Researcher: The target is a four-helix bundle copper-binding protein from Subtercola vilae.

Target sequence: MNVESLLSIVLSVEIVNAREALWAQLSECIDACAIASEAATDCADECVRFDCDAGSRSVFLLTLDCMAICDAVATSLQHFTGAYPDVTRAIVTGCRSVVETCVWAGLNAHRPGAGHLFWIASCARVERACSKLLQALDTRFEST

Starting nanobody, numbered sequentially along the chain: EVQLVESGGGLVQAGGSLRLSCVASGITIADLLLAWYRQPPGNERDWVATIYKSLISYADSVKGRFTVSRDNAKNTLYLQMNSLEPEDTATYYCWDDEESIWGQGTLVTVSS

Predicted structure:
């Protein structure tokens, strides 16, 4: 067995341990992001169909950002290995910032409809999931 | 198991005040997005107010008259309703985002 094969085995064991240690936080964040992305799509479609007013148009643009970041985070976390925790931290931090803005803007919109509230609530769930995952990442992978 | 129980409804004259409570059990509400809805007789459920952390939002029809708050120690959401009008007559419901459940409602009747 050569050094390259030994390094591959060691890296594989470390990857499995990191993912298992964070399984609950990763799974919740993936699920929350998938739900929020779908809710954002439904919210955006509703706005296009009903020609929303000016307050709702600014929220519409945020639904596009929500879809993009939540899809990216869900994909990234499905491939999480623990090898590059700073990359994971950066993406999850960005997602938390976007969905926090979505919650704020959605709650301050002129008239949040039933579909808007579900999307806003899904963003709040993503924010909570991102915060818990970041906390767990900080605990397991101490920053230098 | 997980329940939301609304209370504090009743009959009040126009211009009066009521304070509604929503006591949660089986979940902790501190970090949840919470909302009040109301259903006027013969109509659909209407959104009234939402609270998430320090962020609070109200329907235009209730701004300045209603105040939402919560007490995390009592696991309770409140709706203070002032300057009540007959149009505020409805069954009031609370809602949480984690379980996506409704309480049983509390009836508010505002007489002229």
């Amino acid at each position: 067995m050569n050094v390259e094969s030994l390094l591959s085995i060691v890296l594989s064991v470390e990857i499995v341990n990191a993912r298992e240690a964070l399984w609950a936080q990763l799974s919740e964040c993936i699920d929350a992001c998938a739900i929020a992305s779908e809710a954002a799509t439904d919210c955006a479609d509703e706005c296009v169909r009903f020609d929303c007013d000016a307050g709702s148009r600014s929220v519409f643009l945020l639904t596009l950002d929500c879809m993009a970041i939540c899809d990216a985070v869900a994909t990234s976390l499905q491939h999480f290995t623990g090898a590059y925790p700073d990359v994971t931290r950066a993406i999850v931090t960005g997602c938390r910032s976007v969905v926090e803005t979505c919650v704020w803007a959605g709650l301050n919109a002129h008239r949040p409809g039933a579909g808007h509230l579900f999307w806003i609530a899904s963003c709040a769930r993503v924010e909570r999931a991102c915060s818990k995952l970041l906390q767990a990442l900080d605990t397991r992978f101490e920053s230098t | 198991e997980v329940q939301l129980v609304e209370s504090g409804g009743g009959l009040v004259q126009a211009g009066g005040s009521l304070r509604l409570s929503c006591v949660a059990s089986g979940i902790t509400i501190a970090d949840l997005l919470l909302a009040w809805y109301r259903q006027p007789p013969g109509n659909e459920r209407d959104w009234v107010a939402t609270i998430y952390k320090s962020l609070i939002s109200y329907a235009d029809s209730v701004k300045g008259r209603f105040t939402v708050s919560r007490d995390n120690a009592k696991n309770t959401l409140y709706l203070q309703m002032n300057s009540l009008e007959p149009e505020d007559t409805a069954t009031y419901y609370c809602w949480d985002d984690e379980e996506s459940i409704w309480g049983q409602g509390t009836l508010v009747t505002v007489s002229s």

Modeller: Every structure and binding outcome here is computed, not measured.

Researcher: The first variant is L33S+L55N. The binder's Leu33, in CDR1, packs against target Ile120, Ala121 and Ala124, while Leu55, in CDR2, rests on target Trp104 and Leu107. What happens?

Modeller: It is predicted to impair binding, and no reliable pose emerges. Both mutations put polar side chains against nonpolar surface, so either could be responsible.

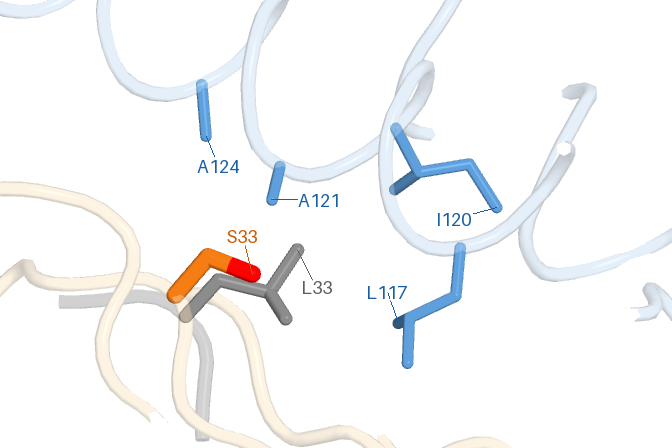
L33S beside target Leu117, Ile120, Ala121 and Ala124, with the old side chain gray, the new one orange and target residues blue. Each close-up shows one of several predicted models, with close polar atoms joined by dashes; the description keeps to bonds found in a majority of the models.

Researcher: What about T50L? Thr50 in CDR2 lies against target Leu107.

Modeller: The prediction is about level with the parent, which stays. Leu50 keeps that contact and reaches target Leu117, but the binder's Leu33 loses target Ala124. The gain and loss may cancel.

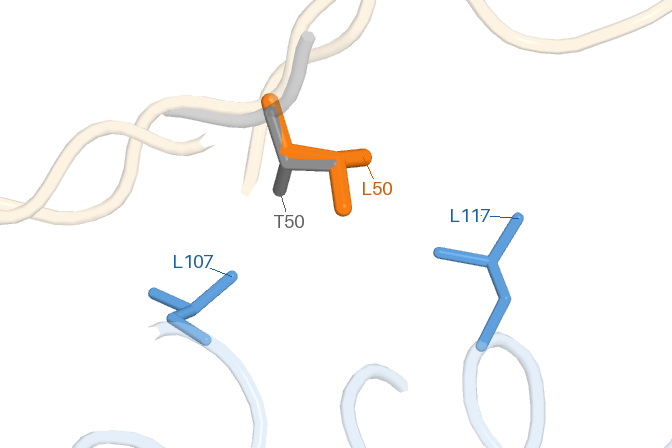
T50L with target Leu107 and Leu117.

Researcher: And L32Y, where the CDR1 leucine leans on target Arg128?

Modeller: Expected affinity is essentially unchanged, so the mutation isn't kept. Tyr32 leans on the same arginine, and its ring apparently offers no advantage.

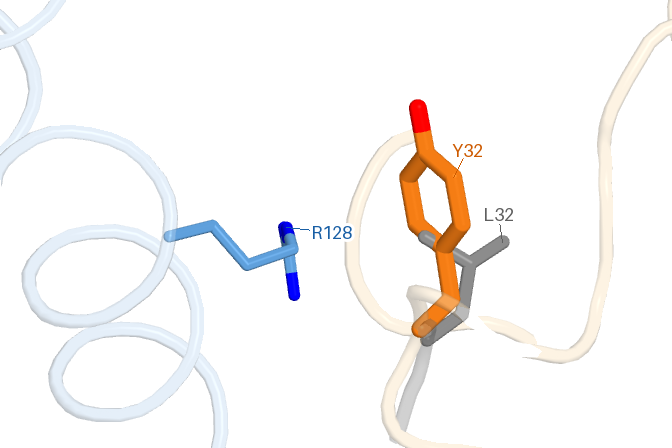
L32Y with target Arg128.

Researcher: Next door, Asp31 makes a backbone hydrogen bond with target Arg128. How does D31R fare?

Modeller: It underperforms in silico, with its placement on the target uncertain. A backbone bond needn't depend on the side chain, so the likelier problem is bringing a positive charge near Arg128.

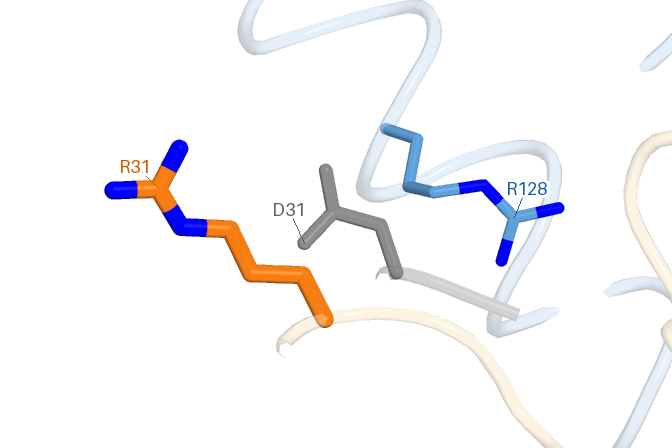
D31R with target Arg128.

Researcher: L32I+L33N changes both CDR1 leucines, one on target Arg128 and the other on Ile120, Ala121 and Ala124. What follows?

Modeller: The modelled interaction gets much weaker, and the complex has no dependable arrangement. I suspect a polar amide suits that nonpolar patch poorly, though Ile32 could contribute.

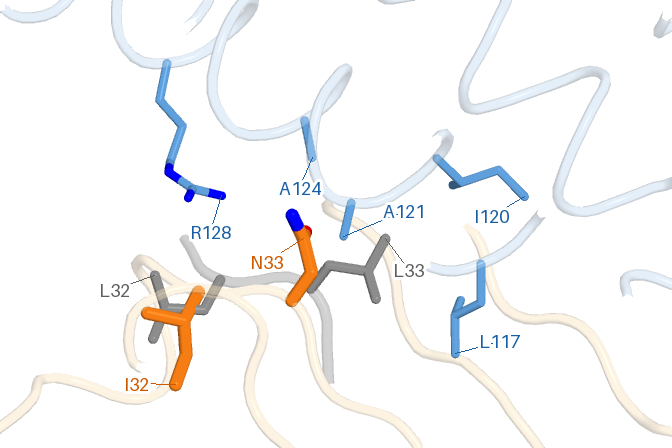
L32I+L33N laid onto the parent's pose, with target Leu117, Ile120, Ala121, Ala124 and Arg128.

Researcher: Suppose those same leucines become aspartates, L32D+L33D?

Modeller: That comes out far behind in the prediction, again without a trustworthy pose. Burying a carboxylate against the target's isoleucine and alanines would be costly, but this pair doesn't separate the two positions.

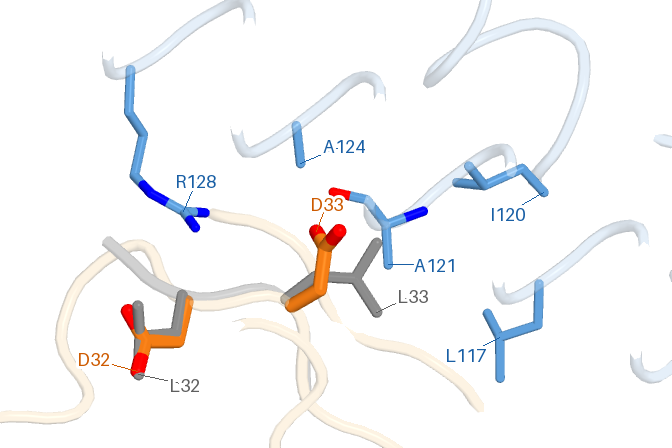
L32D+L33D laid onto the parent's pose, with target Leu117, Ile120, Ala121, Ala124 and Arg128.

Researcher: Tyr52 in CDR2 packs against target Val103 and Ala124 and hydrogen-bonds to Glu127. What does Y52N do?

Modeller: It is expected to reduce affinity, and the binding geometry is unresolved. Asparagine can form hydrogen bonds, but probably lacks the reach and ring surface to do both of tyrosine's jobs.

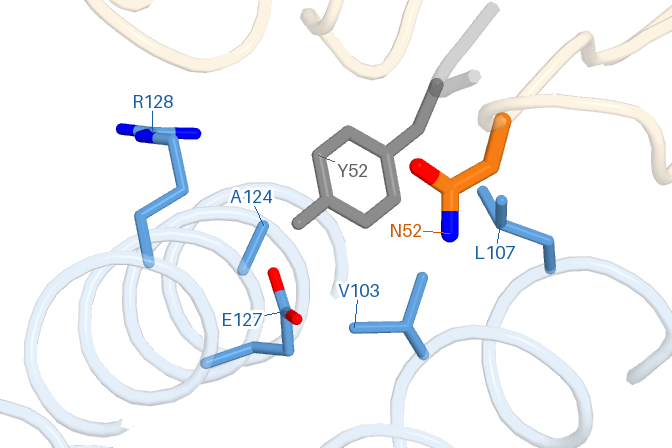
Y52N with target Val103, Leu107, Ala124, Glu127 and Arg128.

Researcher: How about L33I alone, at the leucine on target Ile120, Ala121 and Ala124?

Modeller: Predicted binding is impaired, with no clear docking position. Isoleucine is just as hydrophobic, so shape seems to matter too. Branching next to the backbone may fit this patch badly.

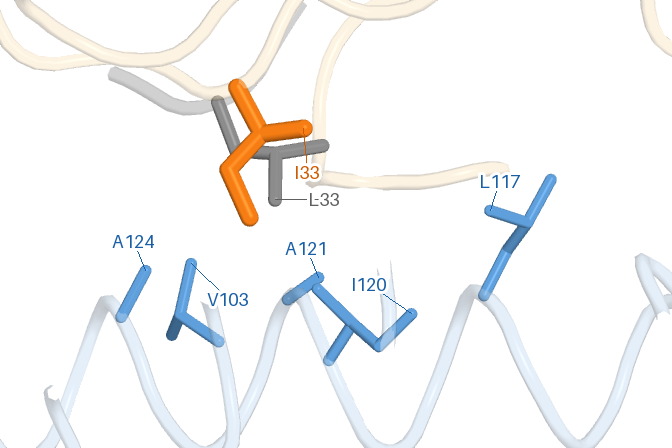
L33I with target Val103, Leu117, Ile120, Ala121 and Ala124.

Researcher: Ser57 in CDR2 touches target Leu107 and hydrogen-bonds to its backbone. What comes of S57G?

Modeller: It outperforms the parent by a wide margin in silico and becomes the new parent. Gly57 only grazes Leu107, while binder Tyr52 loses target Val103 and binder Leu55 loses Leu107. Those losses don't explain the gain. Perhaps removing the side chain lets the loop settle more comfortably against the helix.

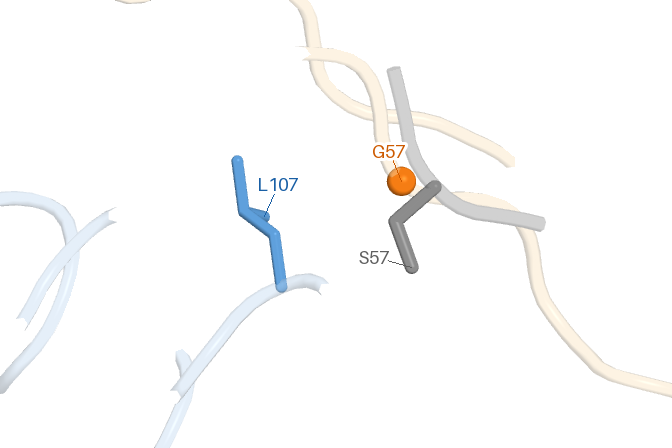
S57G with target Leu107.

Researcher: On that parent, consider D31R+Y52R. Asp31 now just brushes target Arg128. Tyr52 packs against Ala124 and Arg128, and hydrogen-bonds to Glu127 and the Ala124 backbone.

Modeller: The modelled interaction gets far weaker, leaving no credible pose. Both new arginines could repel Arg128, and the tyrosine's ring is gone. Each position has already proved sensitive in the predictions, so neither takes sole blame.

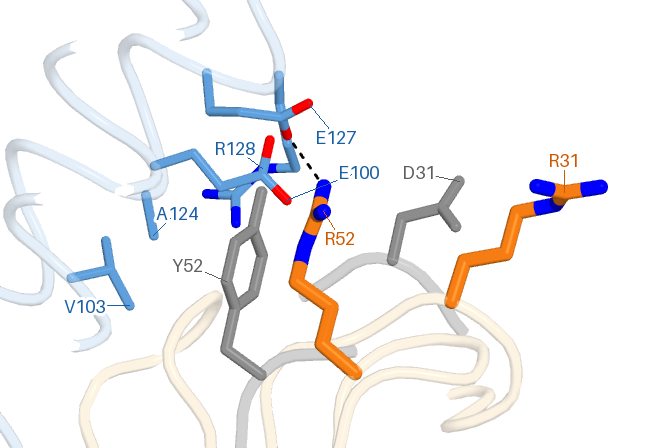
D31R+Y52R with target Glu100, Val103, Ala124, Glu127 and Arg128.

Researcher: What of L32E+I56F? Leu32 sits on target Arg128, and Ile56 in CDR2 hardly meets target Leu107.

Modeller: This variant comes out behind in the prediction. Glu32 holds no consistent contact, despite the nearby positive charge, and Phe56 remains at the fringe of Leu107. Neither gains a partner, and I can't tell which causes the drop.

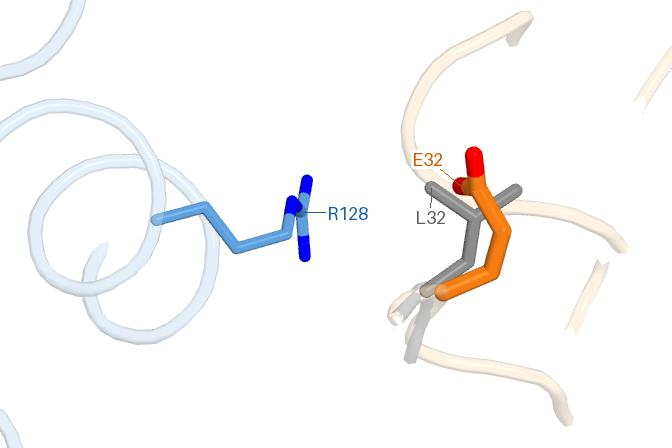
L32E with target Arg128.

Researcher: And L32D by itself, replacing the leucine on target Arg128?

Modeller: It performs about the same in silico, so the parent stands. Asp32 scarcely contacts Arg128. In CDR3, Glu98 gains a salt bridge to target Lys132, while Trp95 loses target Ala121, and CDR1's Leu33 loses Ile120. These shifts may offset each other. The tolerance also points to Asp33 as the main trouble in L32D+L33D, although the parent differs.

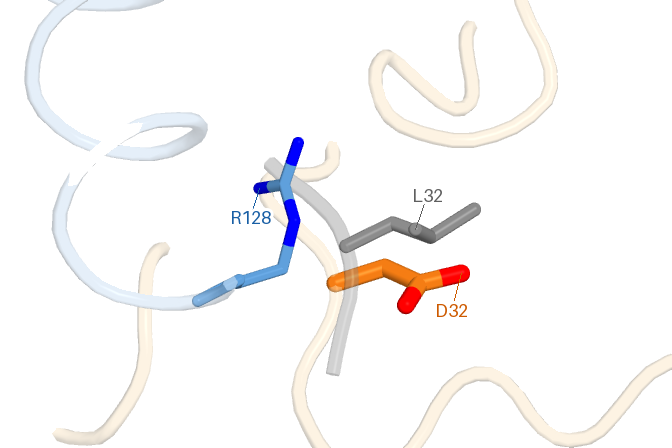
L32D with target Arg128.

Researcher: Lys53 in CDR2 forms salt bridges with target Glu100 and Glu127. How does K53H compare?

Modeller: Predicted binding hardly moves, and the mutation isn't adopted. His53 loses both bridges and makes only glancing contact with Glu127. Exposed salt bridges often contribute little because water competes for the charges, which may apply here.

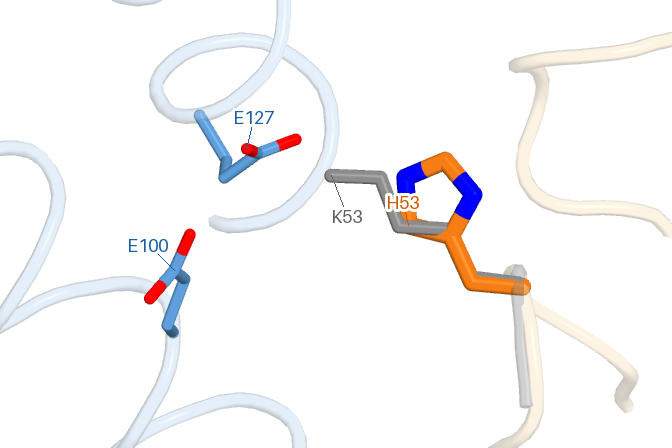
K53H with target Glu100 and Glu127.

Researcher: Gly57 lies lightly against target Leu107. What about G57F?

Modeller: It is expected to reduce affinity sharply. Phe57 packs against target Leu107 and Asn108, and binder Tyr37, Tyr52 and Asp97 pick up target Leu117, Val103 and Ala121, respectively. However, Tyr52 loses its hydrogen bond to the Ala124 backbone, and binder Leu55 loses Val103. The ring may push the binder into a poorer fit despite the added contacts.

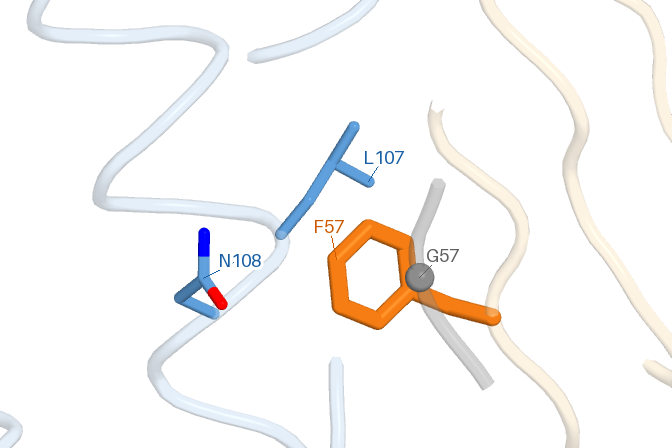
G57F with target Leu107 and Asn108.

Researcher: Take L32F+L33I, changing the leucine on target Arg128 and the one on Ile120, Ala121 and Ala124.

Modeller: It underperforms badly in silico, and no pose is convincing. L33I alone was unfavorable on the starting design, making it the likelier cause, though Phe32 may add to the penalty.

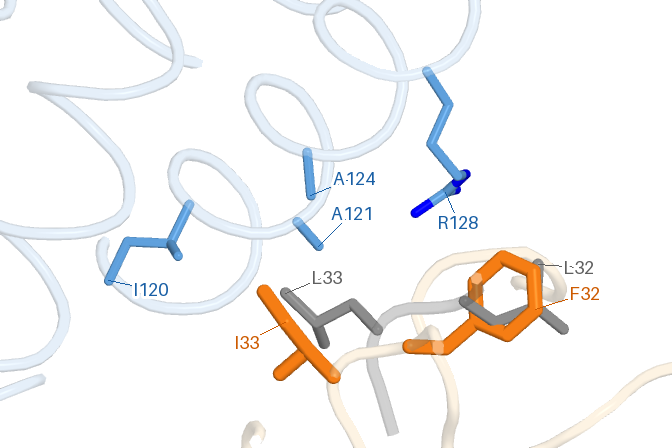
L32F+L33I with target Ile120, Ala121, Ala124 and Arg128.

Researcher: What does L32D+L55V give? Leu32 rests on target Arg128, and Leu55 now packs against target Val103 and Trp104.

Modeller: It is predicted to improve binding and takes over as parent. Asp32 only skims Arg128, while Val55 packs against Trp104 and Leu107. Binder Tyr52 regains target Val103, and Trp95 loses Ala121. Since L32D alone was neutral, the gain probably comes from L55V or the combination. The shorter, still nonpolar valine may leave Tyr52 more room.

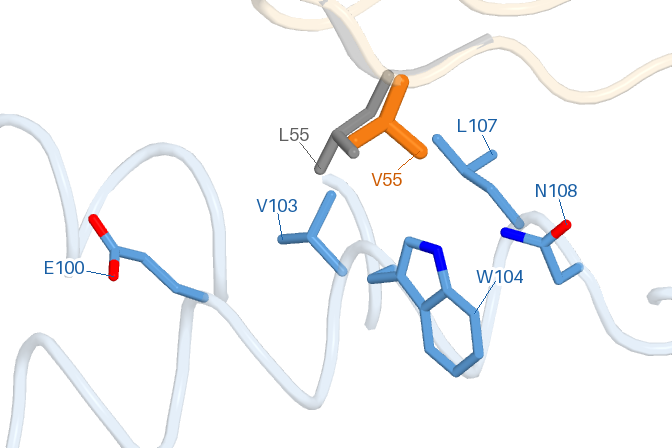
L55V with target Glu100, Val103, Trp104, Leu107 and Asn108.

Researcher: Which design is best overall?

Modeller: The one carrying L32D+L55V+S57G. It comes out far ahead of the start in the prediction, with moderate confidence in its interface.

Final sequence: EVQLVESGGGLVQAGGSLRLSCVASGITIADDLLAWYRQPPGNERDWVATIYKSVIGYADSVKGRFTVSRDNAKNTLYLQMNSLEPEDTATYYCWDDEESIWGQGTLVTVSS

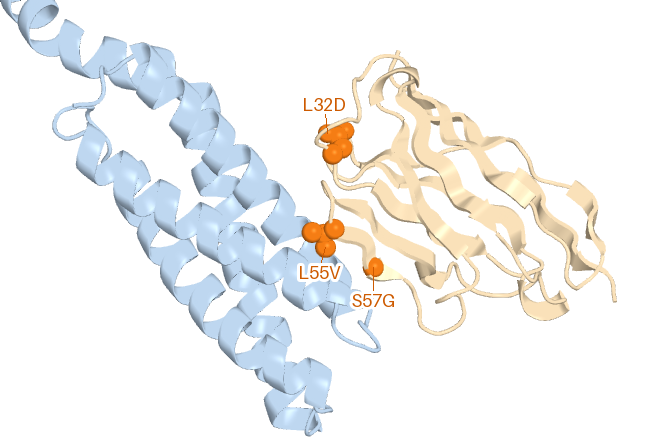
The final complex, with the target pale blue, the binder pale orange and side chains that differ from the start as orange spheres.

Researcher: So what does this target want from a binder?

Modeller: The predictions favor a close nonpolar fit along its helices. On the binder, that means leucine at 33 against target Ala121 and Ala124, tyrosine at 52 spanning Val103, Ala124, Glu127 and Arg128, and a compact hydrophobic residue such as valine at 55 against Trp104 and Leu107. At 57, glycine is clearly preferred to serine or phenylalanine.

Binder Asp97 and Glu98 pair with target Arg128, Glu98 also reaches Lys132, and framework Trp47 covers Pro112 and Leu117, though no variant tests these. Positions 32, 50 and 53 tolerate the single mutations tried. The predictions disfavor arginine at 31, isoleucine and probably polar residues at 33, replacing the tyrosine at 52, and bulk at 57.